Reading a minibinder's interface with PemK

The surface this binder covers on the growth inhibitor PemK, from Alphaproteobacteria, runs from the side of a helix across several strands and their adjoining loops. It mixes hydrophobic side chains with charged ones and exposed backbone. The binder is a helical miniprotein of 93 residues. Every structure and outcome described here comes from computational prediction, and none has been measured.

Target sequence: MTLTPKVGLVVRYDFLWKDEALSGQEHGRKDRPCAIILATSENKDGSREVILCPITHTPPSKDQPAVEVPPKVAAHLGFDGEPCWIKTHQVNTLIWERGRIPFGISEARKGDWSFGMLPQQLTKRAFDQVRFYAQRRVLRNVNRDKDERGR

Starting binder sequence: DEYENSPEFAVYLAIILLSDSPEQASEIFFLVFFLTKKDDKIRQKFAKDVFKIYNKASEKELKKELRKAYEKYAKEGIKKFGKEFEKEYKKIQ

The two are predicted to dock like this:
């Protein structure tokens, strides 16, 4: 059984915040839902490059907007009914090899590798907000290729 | 920090800043890297240009300057890899 990356796909991922990475951590504190906001076409070796945004219950601040996951969408994804947001000021990037599930991804639920898909409009809003942070030179990233390949 | 200055992130920055949607971003710019036989070398040079632009251009000029860099490396791809590369590049124009 395989999982392939798609823009808008939500997976349970070992997301690493930039401050955690800078402090020397190689893993996040816990796995969390993460949305794929970019998945490239296949490279020559069949791999794809993927950008992930985390979904959290931490509300946005005035200076750090985020994209609210509407309650109806959260319910469809099987979330717990508490408010949640796609955080777009930090991303993790990784190479997703063909025929493999990245080490940092775990089953969203027993027997299901993903939580499901975001609506296309919500995914675009997250992408636009990531772009907003990039334009203002404050987008942060953690590259997970070394963590994935070092296993 | 190696993560913030990686050539891979420079490519992602250019794609994000030049694209109007995640679908466009996913399809348009990876063909440049997919088609080049020496995508590591071309990617490294492109990444250096992208970071130079990103660190120095104004917000209003970012997209314009990044497009110039993209077009420069697209022309190099056509020159180096010929009509097959040009054919794929024109599909995404």
């Amino acid at each position: 059984m395989t999982l392939t990356p798609k823009v808008g796909l939500v997976v349970r991922y070992d997301f690493l915040w930039k401050d955690e990475a800078l402090s020397g951590q190689e893993h996040g504190r816990k796995d969390r839902p993460c949305a794929i906001i970019l998945a490239t076409s296949e490279n020559k070796d069949g791999s794809r490059e993927v950008i992930l945004c985390p979904i959290t219950h931490t509300p946005p601040s005035k200076d750090q907007p985020a994209v609210e996951v509407p309650p109806k969408v959260a319910a469809h994804l099987g979330f717990d009914g508490e408010p949640c947001w796609i955080k777009t000021h930090q991303v993790n990037t990784l190479i997703w090899e063909r025929g493999r599930i990245p080490f940092g991804i775990s089953e969203a639920r027993k027997g299901d590798w993903s939580f499901g898909m975001l609506p296309q409009q919500l995914t675009k809003r997250a992408f636009d907000q990531v772009r907003f942070y990039a334009q203002r030179r404050v987008l942060r990233n953690v590259n997970r290729d070394k963590d994935e390949r070092g296993r | 920090d190696e993560y913030e200055n990686s050539p891979e992130f420079a490519v992602y920055l250019a794609i994000i800043l030049l694209s109007d949607s995640p679908e466009q971003a996913s399809e348009i710019f990876f063909l440049v890297f997919f088609l080049t036989k020496k995508d590591d070398k071309i990617r490294q040079k492109f990444a250096k240009d992208v970071f130079k632009i990103y660190n120095k251009a104004s917000e209003k000029e970012l997209k314009k300057e990044l497009r110039k860099a993209y077009e420069k490396y697209a022309k190099e791809g056509i020159k180096k890899f010929g009509k097959e590369f040009e054919k794929e590049y024109k599909k995404i124009q």

Mutations always refer to the binder. Each design is made from, and compared with, the working design, meaning the best one so far.

1. The mutation p.Tyr3Asp, in the binder's opening loop, is expected to enhance affinity. The tyrosine has no lasting partner, whereas the aspartate lies against target Asn141, Val142 and Asn143 and hydrogen-bonds to the backbone of Asn143. A short hydrogen-bond acceptor seems well suited to tethering the loop to this strand. This becomes the working design.

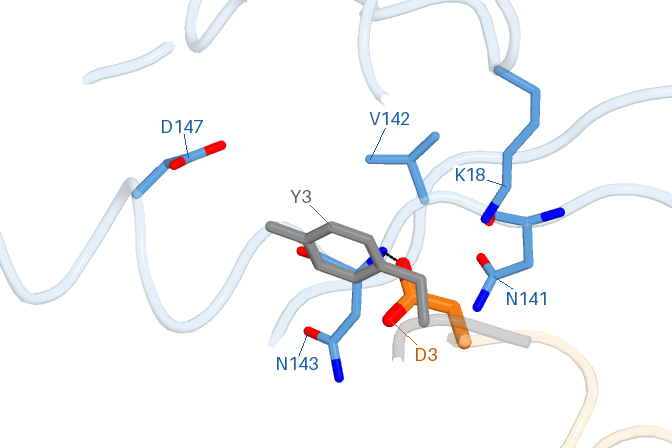
The p.Tyr3Asp site near target Asn141, Val142 and Asn143, with the old side chain in gray, the new one in orange and target residues in blue. Dashes in these pictures mark polar contacts in a single prediction; the text counts only contacts that most of the models share.

2. In helix 2, p.Phe30Ala leaves the ranking about where it was. The phenylalanine rests on target Ser41, which alanine only grazes. Losing a whole ring at so little cost suggests that it contributes little against this polar loop. The working design keeps Phe30.

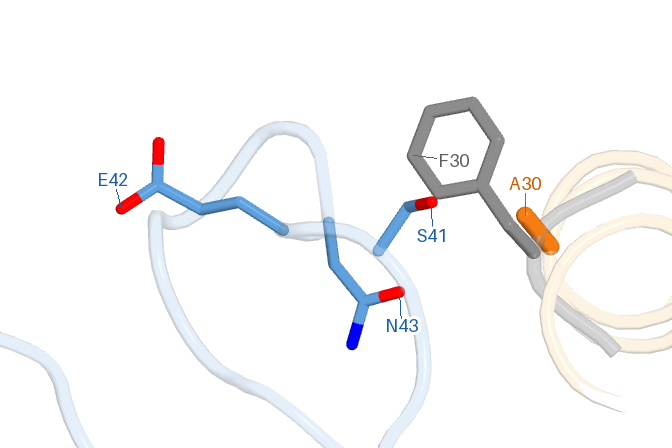
The p.Phe30Ala site beside target Ser41, Glu42 and Asn43.

3. With p.Ile16Glu, in helix 1, the design is a far poorer predicted binder. Isoleucine sits against target Phe127 and Arg131, and the glutamate variant cannot be placed reliably on the target. Although glutamate could in principle pair with the arginine, the likely problem is the cost of burying a charge where a hydrophobic side chain fits. Ile16 stays.

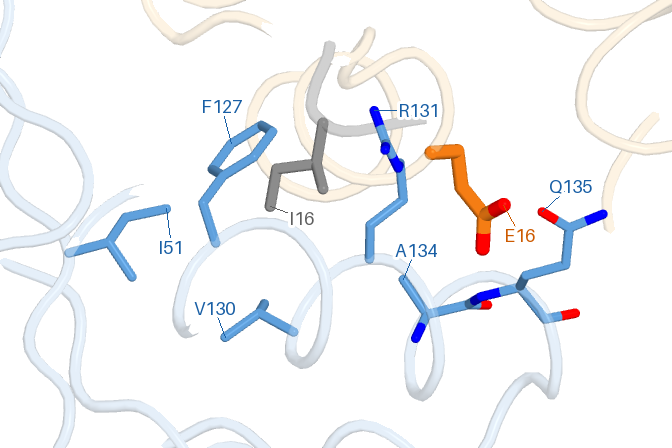
The p.Ile16Glu variant laid onto the earlier design's pose, near target Ile51, Phe127, Val130 and Arg131.

4. In helix 4, p.Glu59Ser is predicted to be severely damaging. The glutamate forms a salt bridge with target Arg136 and a backbone hydrogen bond with target Gln135. With serine, no dependable binding arrangement emerges. Serine has neither the reach nor the charge for that salt bridge, which may explain the loss, and the mutation is dropped.

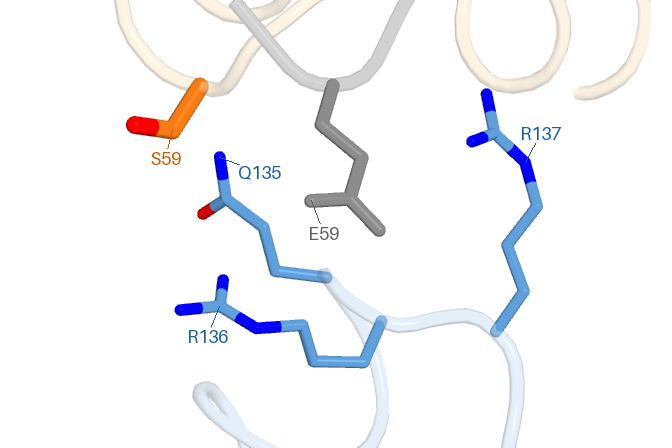
The p.Glu59Ser variant superimposed on the earlier design's pose, with target Gln135, Arg136 and Arg137.

5. The design carrying p.Phe29Ala, in helix 2, ranks far higher. Phenylalanine lies against target Thr40 and Glu49, while alanine meets target Leu38 instead, and binder Phe33 gives up its contact with target Asn43. The bulky ring may have been crowding a polar patch, so that a methyl group lets the helix settle against the strand. Ala29 joins Asp3 in the working design.

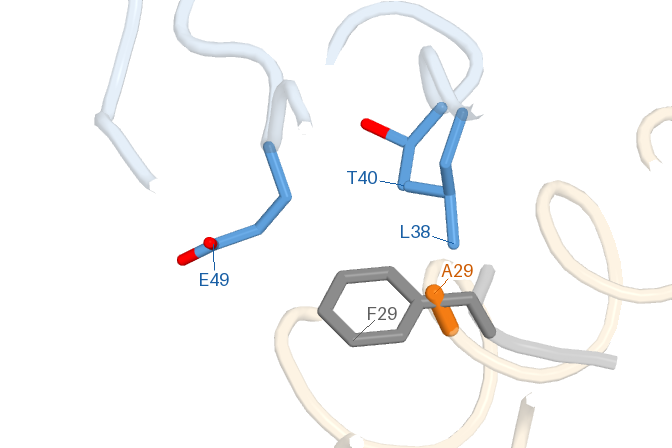
The p.Phe29Ala site with target Leu38, Thr40 and Glu49.

6. At the binder's amino terminus, p.Asp1Lys is inferior by the score. Both side chains only brush target Lys18 and Leu22, so the contacts do not explain the difference. Repulsion between the new positive charge and target Lys18 is one possibility. Asp1 is retained.

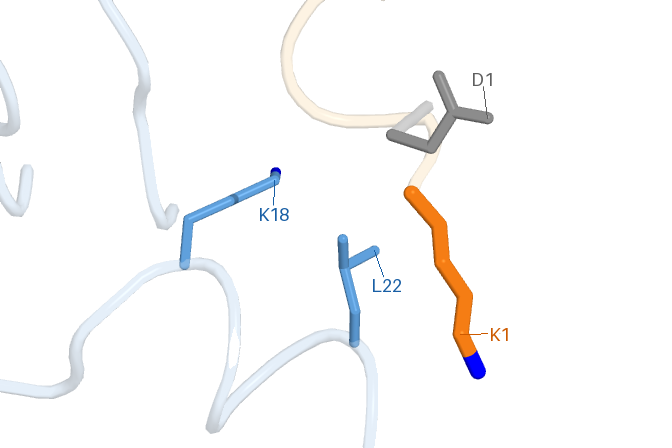
The p.Asp1Lys site near target Lys18 and Leu22.

7. In helix 1, p.Tyr12Lys is predicted to be tolerated, with essentially no change in rank. Tyrosine hydrogen-bonds to target Glu49 and lies against it, Ile51 and Thr93. Lysine makes a salt bridge to the same glutamate while contacting target Leu38 and Ile51. Both offer a nonpolar body with a polar tip, which probably makes the exchange an even one. The working design keeps Tyr12.

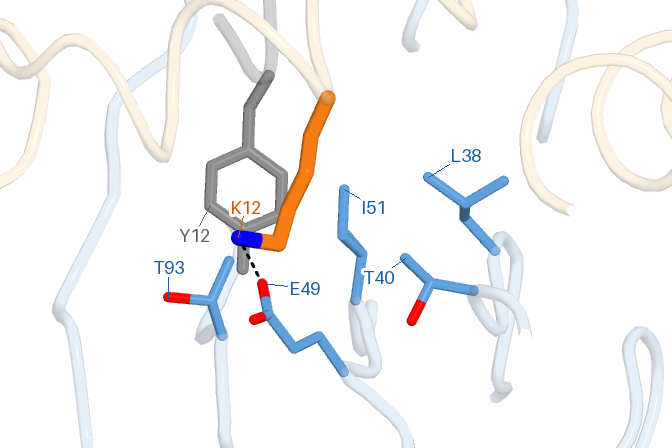
The p.Tyr12Lys site among target Leu38, Glu49, Ile51 and Thr93.

8. The helix 4 mutation p.Leu62Tyr is expected to reduce affinity sharply. Leucine scarcely reaches target Gln135 and Arg137, whereas tyrosine leans on both and hydrogen-bonds to Arg137 and the Gln135 backbone. Elsewhere, binder Glu4 no longer rests on target Lys18, nor binder Leu13 on target Ala134. The new bonds evidently do not compensate, perhaps because the larger ring disturbs the binder's own packing. Leu62 stays.

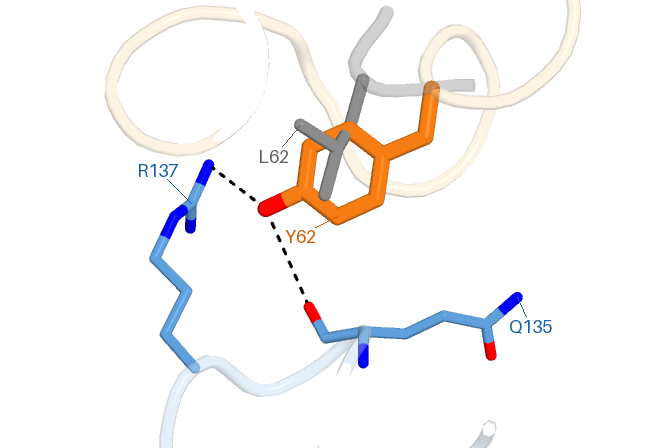
The p.Leu62Tyr site beside target Gln135 and Arg137.

9. Combining p.Leu13Phe/p.Leu17Ile/p.Asp20Glu, in helix 1 and the following loop, gives a comparable predicted binder. Position 13 keeps target Leu139 and trades Ala134 for Asn141. Position 17 still meets target Ala134 and Gln135, and position 20 remains at the fringe of the target helix. Each mutation preserves hydrophobic or acidic character, which may explain the even result, though opposing effects could also cancel. None is carried forward.

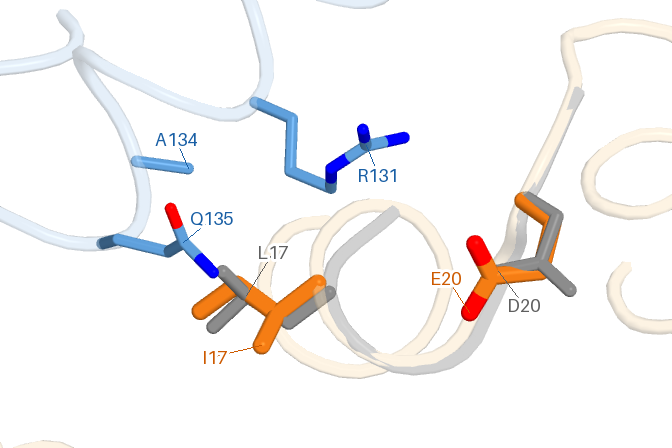
The p.Leu17Ile/p.Asp20Glu sites with target Arg131, Ala134 and Gln135.

10. The loop mutation p.Asp20Leu ranks far lower. Aspartate makes only glancing contact with target Lys124, Phe127, Asp128 and Arg131, yet the leucine variant has no trustworthy placement. Since glutamate is accommodated in design 9, the position may need an acidic or polar group, either to support the loop or to complement the nearby positive charges. Asp20 is kept.

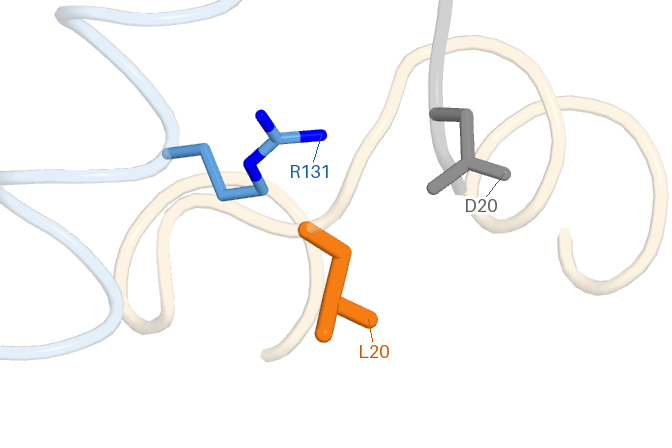
The p.Asp20Leu variant overlaid on the earlier design's pose, next to target Arg131.

11. In helix 4, p.Leu62Val is markedly inferior by the score. Valine loses leucine's faint contacts with target Gln135 and Arg137. Helix 1 contacts also shift, with binder Tyr12 losing its hydrogen bond to target Glu49. With both a larger and a smaller replacement faring badly, leucine's shape plausibly helps hold the binder's helices in position. The working design is unchanged.

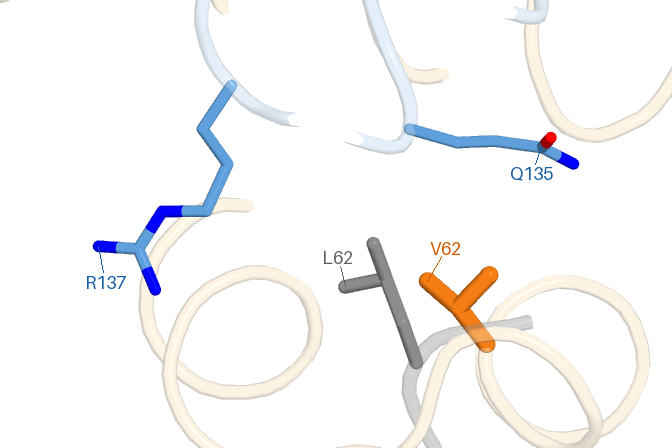
The p.Leu62Val site near target Gln135 and Arg137.

12. A much poorer predicted binder results from p.Pro22Trp, at the start of helix 2. Proline nestles against target Val7, Lys124 and Phe127, and tryptophan keeps these partners while adding Gln120. The added contact does not account for the fall. Proline's compact, rigid ring may both fit this spot and start the helix better than a bulky indole does. Pro22 remains.

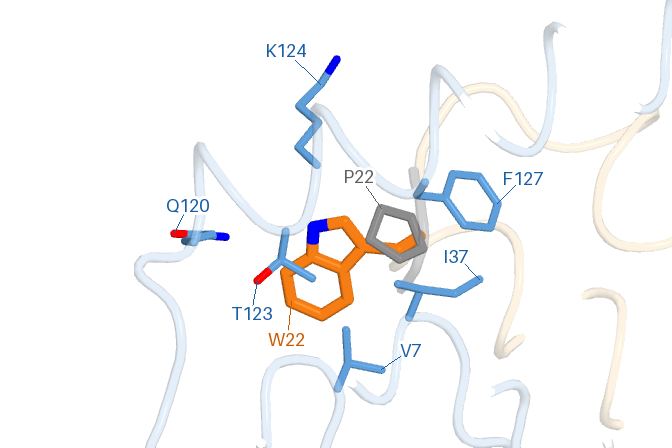
The p.Pro22Trp site among target Val7, Gln120, Lys124 and Phe127.

13. Together, p.Glu8Leu/p.Ser21Ala/p.Lys56Asp are predicted to be highly damaging. In helix 1, Leu8 skims target Asn143 and Asp145, where glutamate had no stable partner. In the loop, Ala21 loses serine's light contact with target Arg131, and in helix 3, Asp56 loses lysine's with target Arg137. Binder Tyr12 also loses its hydrogen bond to target Glu49. No single mutation can be blamed, and all are discarded.

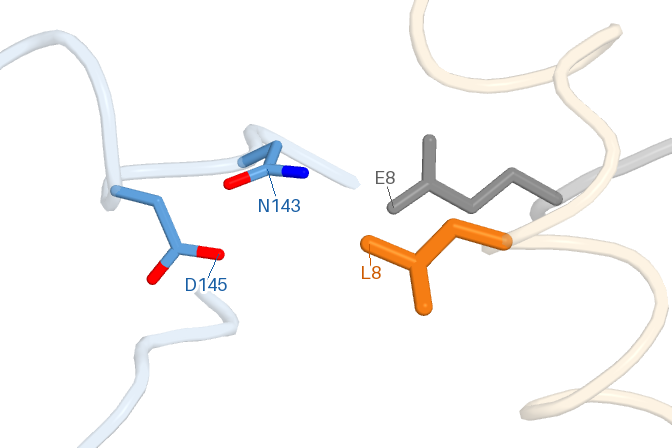
The p.Glu8Leu site beside target Asn143 and Asp145.

14. In helix 2, p.Glu23Ser is expected to reduce affinity. Glutamate lightly touches target Val7 and Gln120, and serine has no persistent contact. Such marginal interactions explain little, although serine's weaker tendency to form helices could contribute. The working design keeps Glu23.

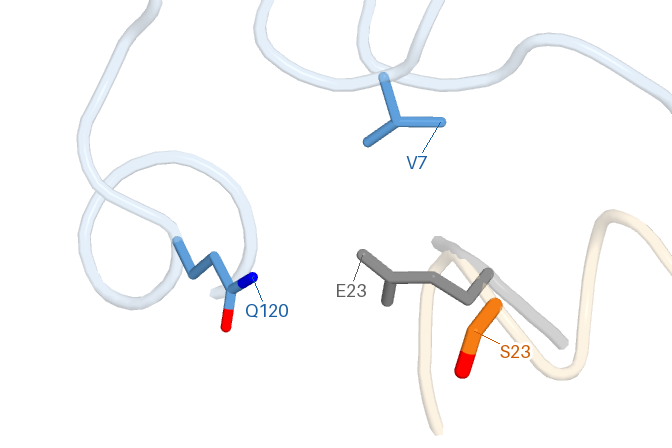
The p.Glu23Ser site near target Val7 and Gln120.

15. The combination p.Phe9Trp/p.Phe30Ser/p.Phe34Lys is superior by the score. In helix 1, Trp9 retains target Leu139 and Asn141 and extends to Val91. In helix 2, Ser30 replaces ring contacts on target Thr40 and Ser41 with hydrogen bonds to the side chain and backbone of Ser41. Lys34, like the phenylalanine before it, skirts target Asn43, and now also Ser41 and Glu42. A broader ring on a hydrophobic patch and polar groups beside a polar loop both make chemical sense, but their contributions cannot be separated. All three are carried forward.

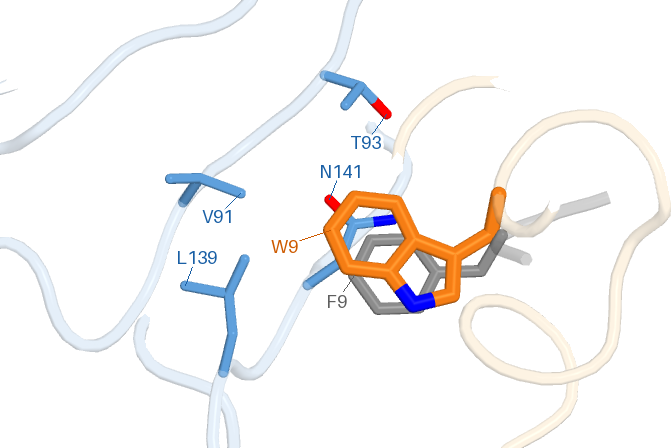
The p.Phe9Trp site with target Val91, Thr93, Leu139 and Asn141.

The best design overall is design 15, which carries p.Tyr3Asp/p.Phe9Trp/p.Phe29Ala/p.Phe30Ser/p.Phe34Lys. It ranks far higher than the start, and its interface is predicted with confidence.

Final binder sequence: DEDENSPEWAVYLAIILLSDSPEQASEIASLVFKLTKKDDKIRQKFAKDVFKIYNKASEKELKKELRKAYEKYAKEGIKKFGKEFEKEYKKIQ

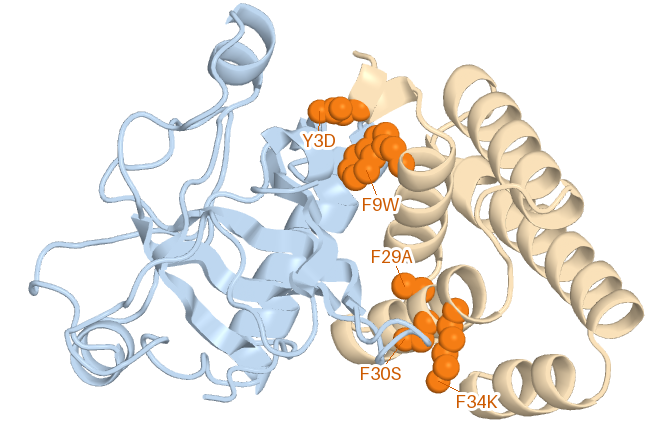
The whole final complex, with the target in pale blue, the binder in pale orange and side chains that differ from the start as orange spheres.

Against PemK, the predictions favor a snug hydrophobic center. Binder Ile16, Leu17, Pro22 and Ala25 cover the target helix from Lys124 to Gln135, and a small side chain at binder position 29 meets target Leu38. Along the strands, they favor an aromatic ring at binder position 9 and a long side chain at 12, either tyrosine or lysine, whose tip can complement target Glu49.

Around that center, the predictions favor well-placed polar groups. Binder Asp3 engages the backbone of target Asn143, binder Glu4 pairs with target Lys18 and Arg140, and binder Glu59 pairs with target Arg136. Binder position 20 does best when acidic, while 30 and 34 can be polar, at least alongside Trp9.

The changes to avoid, by these predictions, are a negative charge at binder position 16, bulky rings at 22 or 29, loss of the acidic side chains at 1, 20, 23 or 59, and resizing Leu62. Extra contacts do not guarantee a better predicted binder, and a residue that hardly meets the target can still matter greatly.